# Side-chain changes in a nanobody against a bacterial GIY-YIG nuclease family protein

The starting design is a 120-residue nanobody (VHH) modelled against a bacterial GIY-YIG nuclease family protein, possibly a single domain of it. All complexes are computed models, and the binding outcomes are predictions drawn from them, not measurements.

Target sequence: MDQNMLNIGGRHFYGPYSFDEWAPPAEGGIYAILTGTGLMLNSEELLYLGISRNFADGRIGRFHYAYRSWLANSEPRGNLYIAIYPMPYASELQLALEEEKLVKLINPLCNQLHSPVMRSLFR

Starting nanobody: EVQLVESGGGLVQPGGSLRLSCTTSTSIFSFLNMGWYRQAPGKQRELVASIFNDGYTAYADSMKGRFTISRDNARNTVFLEMNNLTTEDTAVYYCNALDPRLGIDFNDYWGQGTQVTVSS

Backbone model:
């Protein structure tokens, strides 16, 4: 019954949860990938912001295209946490727009590494 | 747009093997991360295996050691080799493609699916 909350970009996210221990709800929203203890005030601990139609669909983890960048930037390596902001009634467009606002505001390292501007560096 | 065509599904006995193929005509195949999902009746769609554009592979724990994903960029094709099949592997198998260059979690493409039925 972990109802801890983080303020990320003015929104109250649930978490942080350890990747090894978290039980994702079957709902969509915004998620944040963190390293360290996960208490965030727009700090270096926030690695990535993303959106999901269903946190429980298995896409947030080792199958994620950015997972290896999360590991590479975790401290110590593999020390990853997740926080979520559920938006169960949001459309895909609404999710994308809200995530874009947060990414623009916070500019997490792993979002920068995978941005369209940065993709030519990974070819 | 990316159109994906699965083939190779069918009826097989328990303990048998099957090879699924997924082909596309897109010129961007070599940039795509490809994957296989499956959906059994009354269950949510689940990830089976993925193969990234650089050849890195990942498998769901229950498929590890039995299933092998591979790709042939020259033929725009991804494969799923399935061995030691059980009735629990009965499902519609879907090919999935995601362009990691877009940096967007939702921008993926799906095939129509191919039925795999494991029964005696």
């Amino acid at each position: 019954m972990d109802q801890n909350m983080l303020n990320i970009g003015g929104r109250h996210f649930y978490g942080p949860y350890s990747f090894d221990e978290w039980a994702p709800p079957a709902e969509g929203g915004i998620y944040a990938i963190l390293t360290g203890t996960g208490l965030m005030l727009n700090s270096e601990e926030l690695l990535y912001l993303g959106i999901s139609r269903n946190f429980a669909d298995g896409r947030i983890g080792r199958f994620h295209y950015a997972y290896r960048s999360w590991l590479a930037n975790s401290e110590p390596r593999g020390n990853l946490y997740i926080a979520i902001y559920p938006m169960p009634y949001a459309s895909e467009l609404q999710l994308a727009l809200e995530e874009e606002k947060l990414v623009k505001l916070i500019n997490p390292l792993c979002n920068q590494l995978h941005s369209p501007v940065m993709r030519s560096l990974f070819r | 747009e990316v159109q994906l065509v699965e083939s190779g599904g069918g009826l097989v006995q328990p303990g048998g093997s099957l090879r699924l193929s997924c082909t596309t005509s897109t010129s961007i195949f070599s940039f795509l991360n490809m994957g296989w999902y499956r959906q059994a009746p009354g269950k949510q769609r689940e990830l089976v295996a993925s193969i990234f554009n650089d050849g890195y592979t990942a498998y769901a724990d229950s498929m590890k050691g039995r299933f092998t994903i591979s790709r042939d960029n020259a033929r725009n094709t991804v494969f799923l080799e399935m061995n030691n099949l059980t009735t629990e592997d009965t499902a519609v198998y879907y090919c999935n493609a995601l362009d990691p260059r877009l940096g967007i979690d939702f921008n993926d493409y799906w095939g129509q699916g191919t039925q795999v039925t494991v029964s005696s």

Numbering runs sequentially along each chain and follows no antibody scheme. The nanobody's CDR3 reaches the target's strands, where Asp105 forms hydrogen bonds and Phe106 makes nonpolar contacts. CDR2 and nearby framework residues cover the target's stretch from Arg59 to Arg68. Binder Asp54, Asp61 and Asp108 form salt bridges with target Arg68, Arg62 and Arg59, respectively.

Each trial alters the working design, the best so far, and is compared with it.

## Trial 1

Changing Ala58 to Leu, Gly103 to Glu and Asp105 to Tyr is predicted to be a large loss for binding. No reliable pose emerges. In the starting design, Ala58 touches target Phe63, Gly103 hydrogen-bonds through its backbone to target Tyr65, and Asp105 bonds to target Tyr31, Tyr48, His64 and the Ile51 backbone. All three replacements add bulk, but their effects cannot be separated.

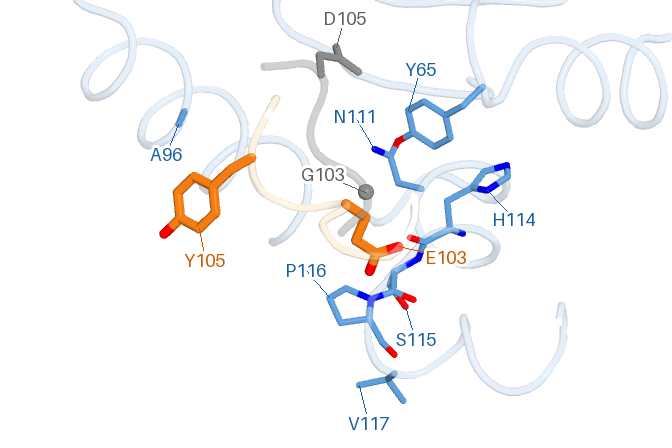
Asp105 to Tyr and Gly103 to Glu on the earlier pose near target Tyr65 and His114, with old side chains gray, new ones orange and target residues blue. Only one of the repeated predictions is pictured each time, with dashes for its possible hydrogen bonds; only those that persist from model to model count as bonds in the text.

## Trial 2

For Ala58 to Ile alone, predicted affinity is lower than the working design's. This CDR2 alanine rests against target Phe63, whereas the isoleucine variant cannot be placed with confidence. Nonpolar chemistry suits an aromatic neighbor, so limited room is a plausible cause.

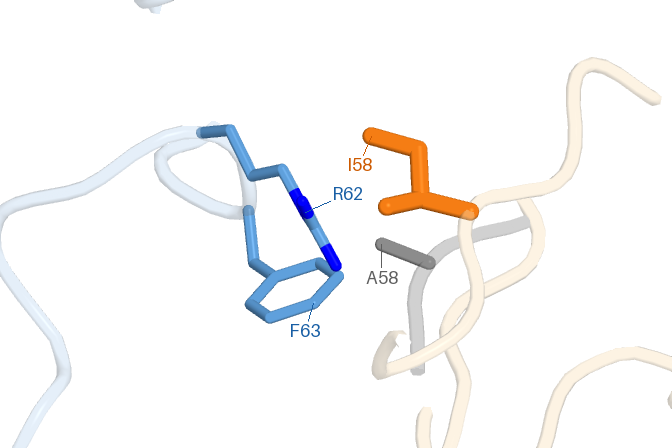
Ala58 to Ile beside target Arg62 and Phe63.

## Trial 3

Incorporating Ile104 to Ser is expected to boost affinity. Either side chain only grazes target Tyr65, but new contacts appear elsewhere: binder Ser50 meets target Phe63, and binder Asp105 settles against target Tyr31. The smaller, polar residue may help CDR3 seat itself. Ser104 is carried forward.

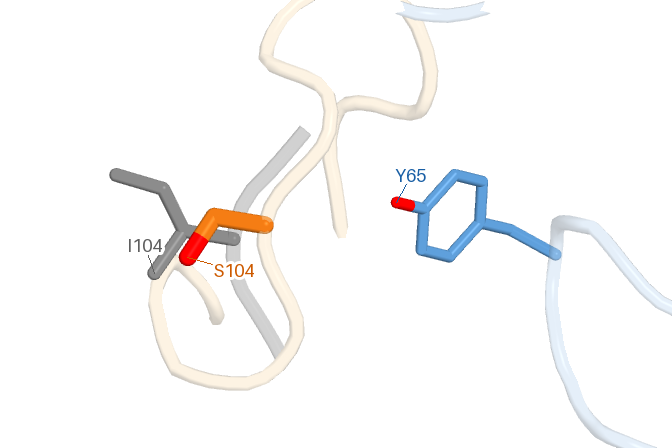
Ile104 to Ser beside target Tyr65.

## Trial 4

The variant combining Tyr56 to Asp, Gly103 to Leu and Asp108 to Gln binds far more weakly in the prediction. Its pose is unresolved. The changes remove a ring lying against target Arg68, add bulk at the CDR3 glycine and neutralize the partner of target Arg59. Any of these could contribute.

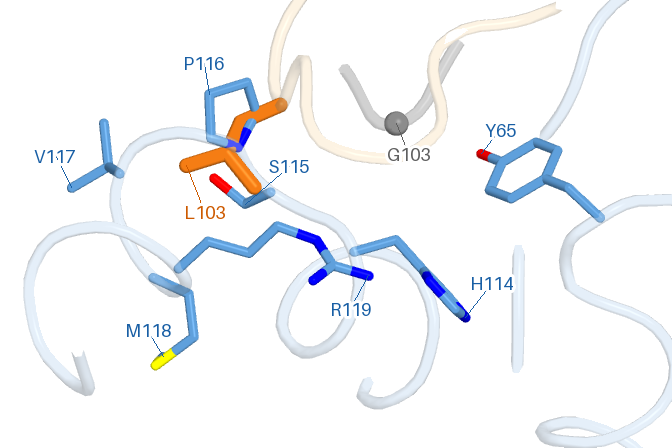
Gly103 to Leu on the earlier pose, near target Tyr65 and His114 through Arg119.

## Trial 5

Tyr59 to Trp together with Ser104 back to Ile amounts to a predicted loss. Binder residue 59 keeps its backbone hydrogen bond to target Arg62, and residue 104 still only brushes target Tyr65. These contacts do not explain the decline, although undoing the serine of trial 3 is a likely contributor.

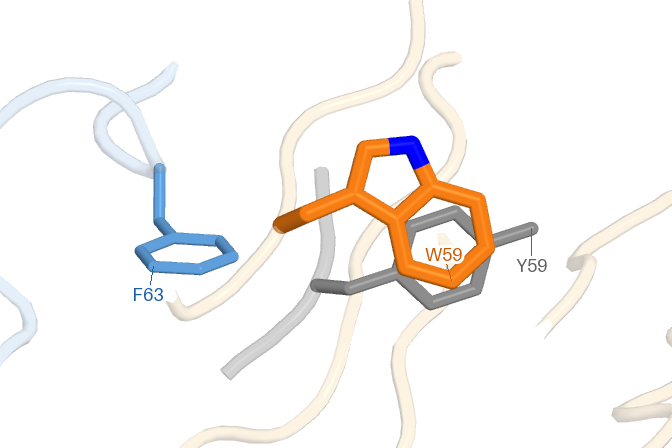
Tyr59 to Trp near target Phe63.

## Trial 6

With Tyr56 to Arg, Ala58 to Val and Gly103 to Arg, computed affinity is much lower. The model finds no dependable arrangement. Arg56 would replace an aromatic contact to target Arg68 with a like charge, Val58 enlarges the side chain facing target Arg62 and Phe63, and Arg103 lengthens a residue that bonds through its backbone. No single change can be blamed.

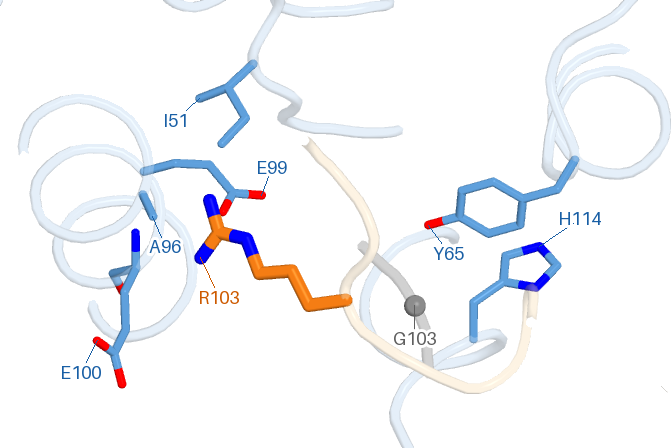
Gly103 to Arg on the earlier pose, near target Tyr65, Glu99 and His114.

## Trial 7

Introducing Phe52 to Tyr and Arg101 to Glu is predicted to reduce affinity sharply. The pose becomes uncertain. Phe52 in CDR2 nestles among target Phe63, His64, Tyr65 and Arg68, while Arg101 in CDR3 only skims target His114, Ser115, Pro116 and Arg119. An added hydroxyl may fit poorly in the snug phenylalanine site, but the charge reversal could also matter.

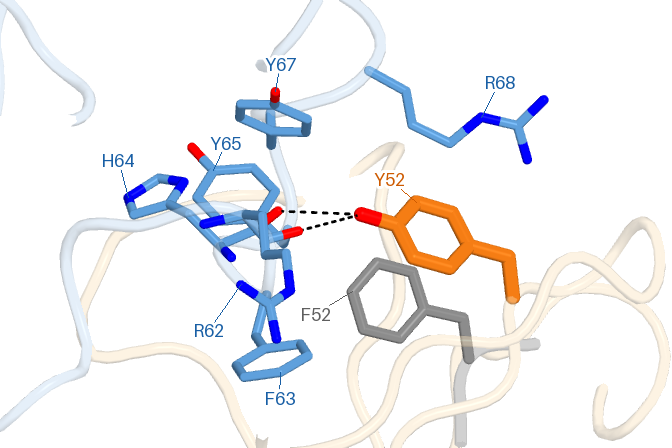
Phe52 to Tyr among target Phe63, His64, Tyr65 and Arg68.

## Trial 8

Modelled binding of the variant with Ala58 to Val, Arg101 to Tyr and Asn107 to Ser is stronger than the working design's. Tyr101 lies against target Met118, Arg119 and Phe122, and binder Asp99 gains a salt bridge to Arg119. A neutral ring plausibly suits this partly nonpolar, positively charged patch better than arginine.

Val58 retains target Arg62 and Phe63, residue 107 has no lasting contact before or after, and binder Phe52 loses touch with target Phe63 and His64. Credit belongs to the set, and all three changes are kept.

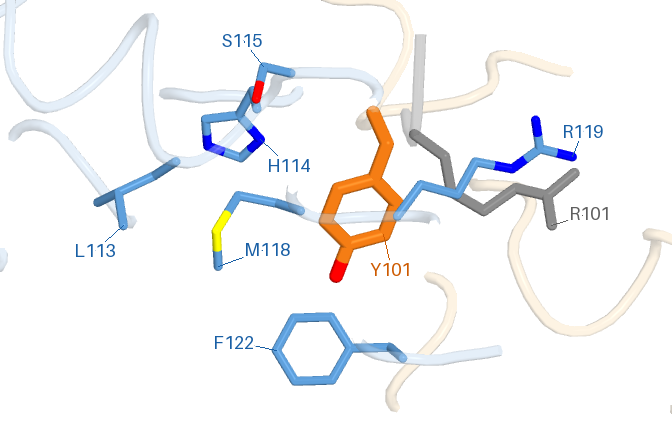
Arg101 to Tyr beside target Met118, Arg119 and Phe122.

## Trial 9

Asn33 to His with Pro100 to Val registers as a predicted gain. Where the CDR1 asparagine scarcely reaches target Tyr65, histidine presses against it and hydrogen-bonds to the backbone of target Phe63. Val100 preserves proline's contact with Tyr65 and backbone bond to target His114, and binder Phe52 regains target His64. The histidine's polar ring is the more evident explanation, though it is not isolated here. Both changes enter the working design.

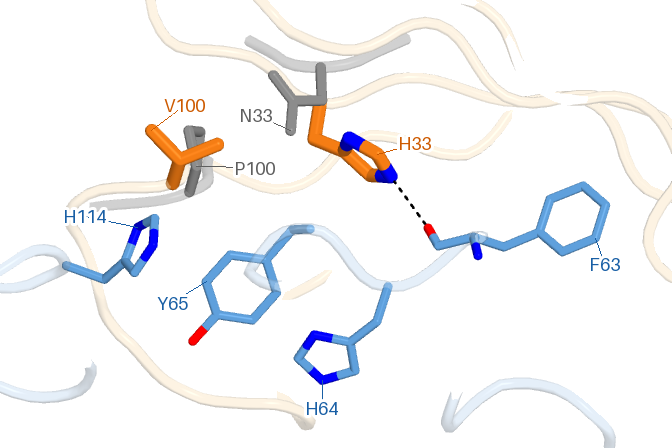
Pro100 to Val and Asn33 to His near target Phe63, Tyr65 and His114.

## Trial 10

For Phe31 to Arg, Ser50 to Arg and Tyr101 to Leu, predicted affinity is far lower. No convincing complex forms. Binder Phe31 and Tyr101 both lean on target Arg119, and Ser50 sits at the edge of target Phe63. Removing both rings while adding positive charge against an arginine-rich surface probably works against binding.

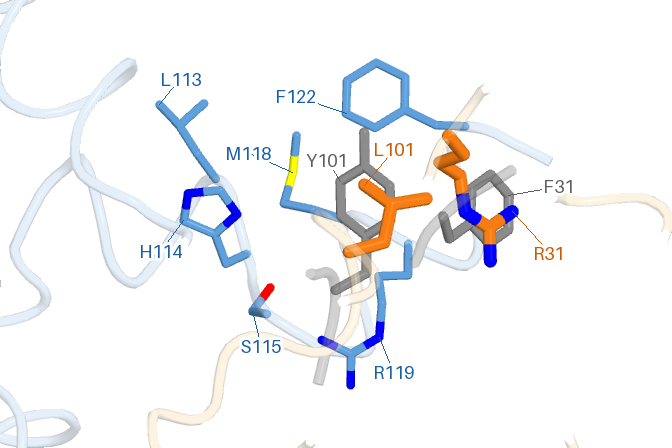
Tyr101 to Leu and Phe31 to Arg near target Met118, Arg119 and Phe122.

## Trial 11

Gly103 to Arg on its own is expected to reduce affinity. In the current working design, the glycine forms a backbone-to-backbone hydrogen bond with target His114, and arginine keeps it. The contacts leave the decline unexplained; the loop may depend on glycine's small size or flexibility.

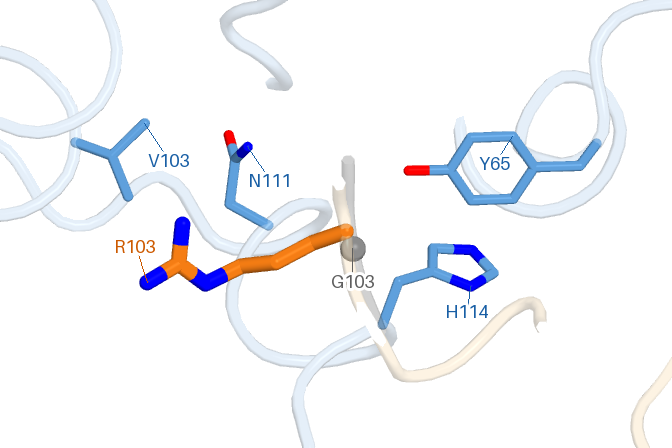
Gly103 to Arg near target Tyr65, Asn111 and His114.

## Trial 12

The variant carrying Phe31 to Leu, Leu98 to Asn and Tyr101 to Arg has much weaker computed binding. Leu31 loses target Arg119, and Arg101 retains Arg119 but loses target Met118. Asn98 still touches target Tyr65. Three further binder–target links disappear: Asp99 to Arg119, Val100 to His114 and Phe52 to His64. As in trial 10, this suggests a preference for rings around Arg119, without isolating either position.

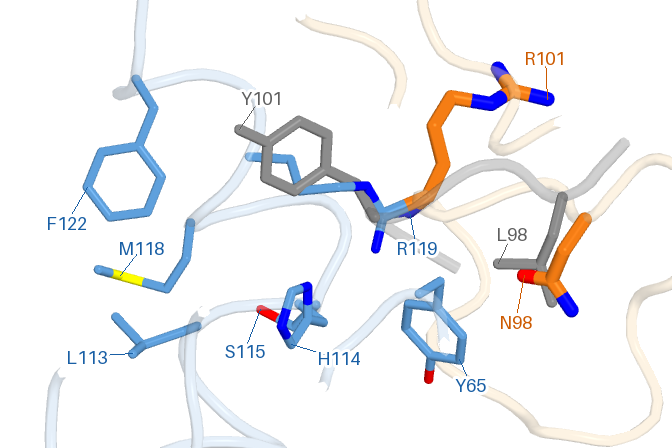
Tyr101 to Arg and Leu98 to Asn near target Tyr65, Met118 and Arg119.

## Trial 13

Asp105 to Gly is a major predicted loss. The variant has no trustworthy pose. Glycine removes the carboxylate that bonds to target Tyr31, Tyr48, His64 and the Ile51 backbone, and it may also loosen CDR3. That network apparently outweighs any repulsion between the aspartate and nearby target Glu99.

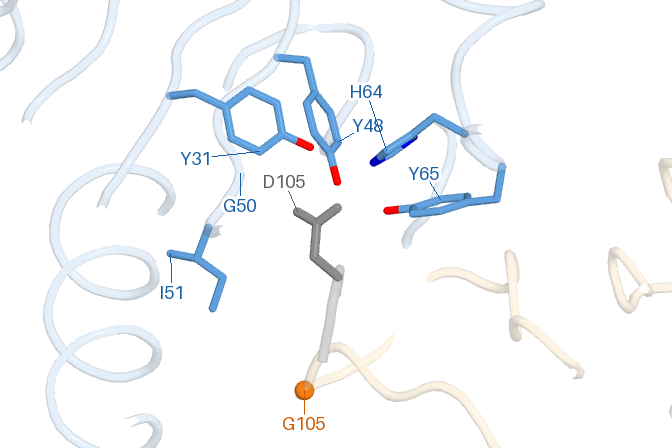
Asp105 to Gly on the earlier pose, among target Tyr31, Tyr48, Ile51 and His64.

## Trial 14

With Gly103 to Lys, modelled affinity is lower. Lysine gains a salt bridge to target Glu99 but gives up the backbone bond to target His114, while binder Asp105 loses its hold on target Tyr31 and Tyr48. The new ion pair seems a poor exchange. Like arginine, lysine points to a loop that prefers glycine here.

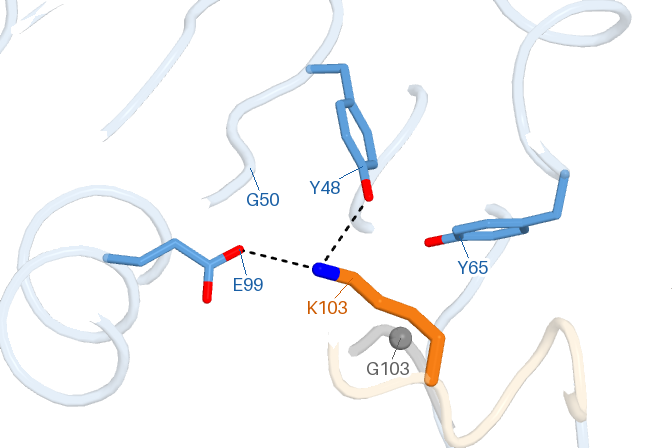
Gly103 to Lys near target Tyr48, Tyr65 and Glu99, with the earlier binder laid onto the new pose.

## Trial 15

Incorporating His33 to Leu is predicted to cut affinity steeply. The nanobody no longer adopts a well-defined pose. Leucine could offer nonpolar contact to target Tyr65, but it lacks histidine's flat ring and cannot make the side-chain hydrogen bond to the target's Phe63 backbone. Hydrophobicity alone appears insufficient.

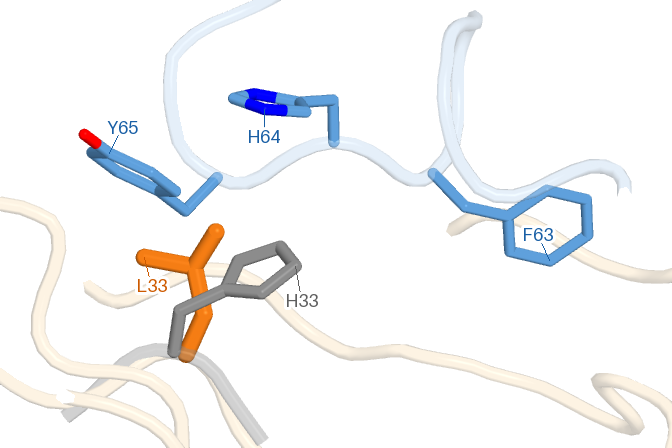
His33 to Leu on the earlier pose, beside target Phe63, His64 and Tyr65.

## Trial 16

The Phe106 to Asn variant is expected to bind far more weakly. Phenylalanine fills a site lined by target Ile51, Ser52, Arg53, Glu92 and Leu95, whereas asparagine holds no stable contact. Neighboring binder Asp105 also loses its bond to target Tyr48 and its packing against Ile51, suggesting that the ring helps position it.

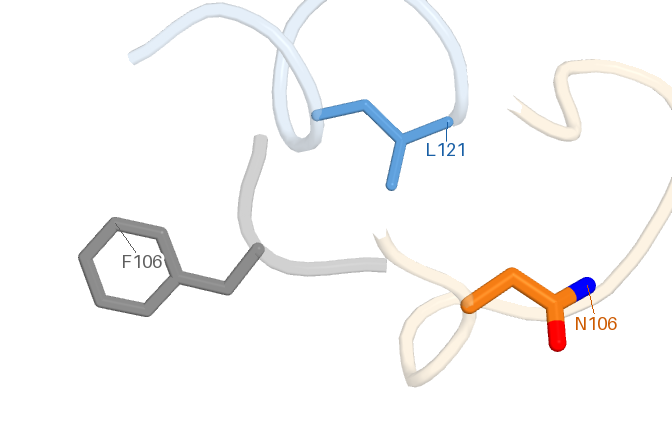
Phe106 to Asn near target Leu121, with the earlier binder laid onto the new pose.

## Trial 17

Asp54 to Thr, Tyr59 to Arg and Asp108 to Tyr together give a large predicted loss. The docking arrangement is uncertain. The partners of target Arg68 and Arg59 are both removed, and a positive charge replaces the tyrosine whose backbone bonds to target Arg62. Poorer charge complementarity is a reasonable inference for the combination.

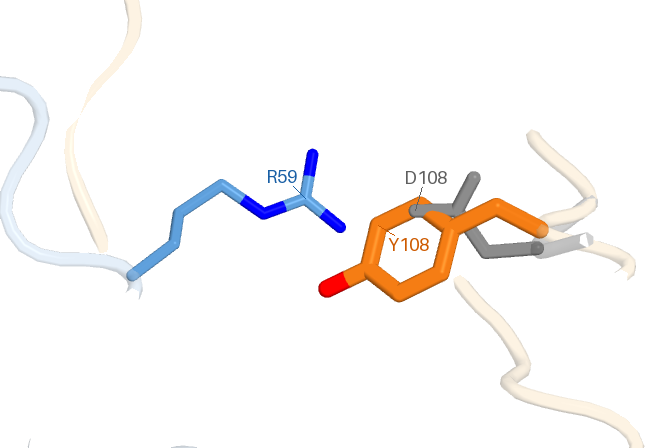
Asp108 to Tyr on the earlier pose, beside target Arg59.

## Trial 18

For Asp105 to Ala, computed affinity is lower. Alanine still touches target Ile51 but makes none of aspartate's hydrogen bonds. The decline is milder than with glycine, perhaps because the methyl group preserves some packing and loop shape.

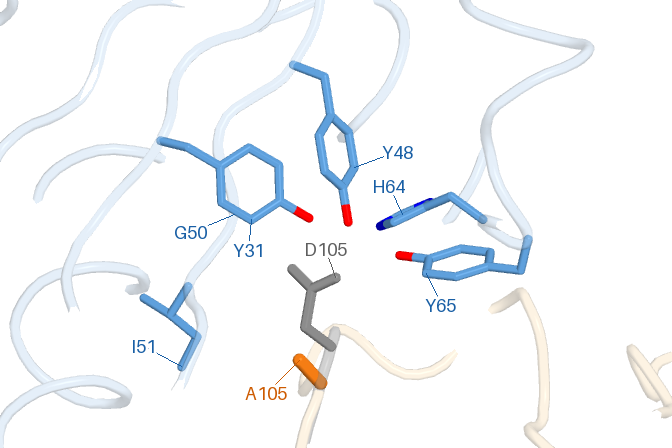
Asp105 to Ala among target Tyr31, Tyr48, Ile51 and His64.

## The final design and what the target favors

The best design comes from trial 9 and carries His33, Val58, Val100, Tyr101, Ser104 and Ser107. Its interface is modelled with confidence, and its predicted binding is far better than the starting design's.

Final nanobody: EVQLVESGGGLVQPGGSLRLSCTTSTSIFSFLHMGWYRQAPGKQRELVASIFNDGYTVYADSMKGRFTISRDNARNTVFLEMNNLTTEDTAVYYCNALDVYLGSDFSDYWGQGTQVTVSS

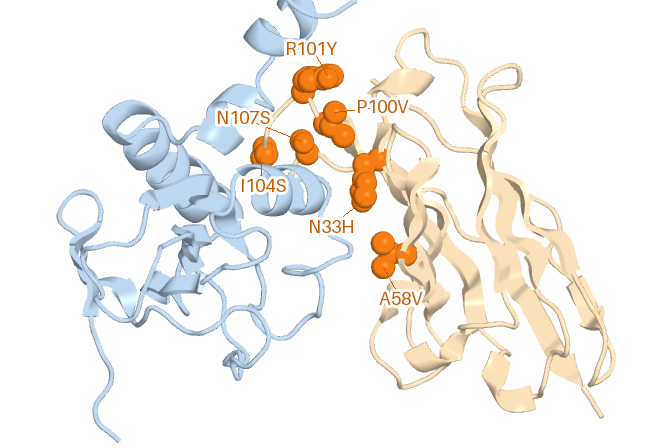
The whole final complex, with the target pale blue, the binder pale orange and side chains that differ from the start as orange spheres.

Single changes give the clearest guidance. The predictions favor a binder carboxylate at 105 for the target's Tyr31, Tyr48 and His64 site, and a large nonpolar ring at 106 beside target Ile51 and Leu95. They also favor histidine at 33, which combines packing with hydrogen bonding, glycine at 103, and serine over isoleucine at 104.

Combined changes suggest, less firmly, keeping binder rings at 31 and 101 around target Arg119 and at 52 and 56 near target Arg68. Binder aspartates at 54, 61, 99 and 108 complement the target's arginines in the model. Position 58 accommodates alanine and, in the final combination, valine.

The predictions argue against side chains larger than valine at 58, long side chains at 103, stripping the side chains from 105 or 106, and adding positive charge opposite the target's arginines.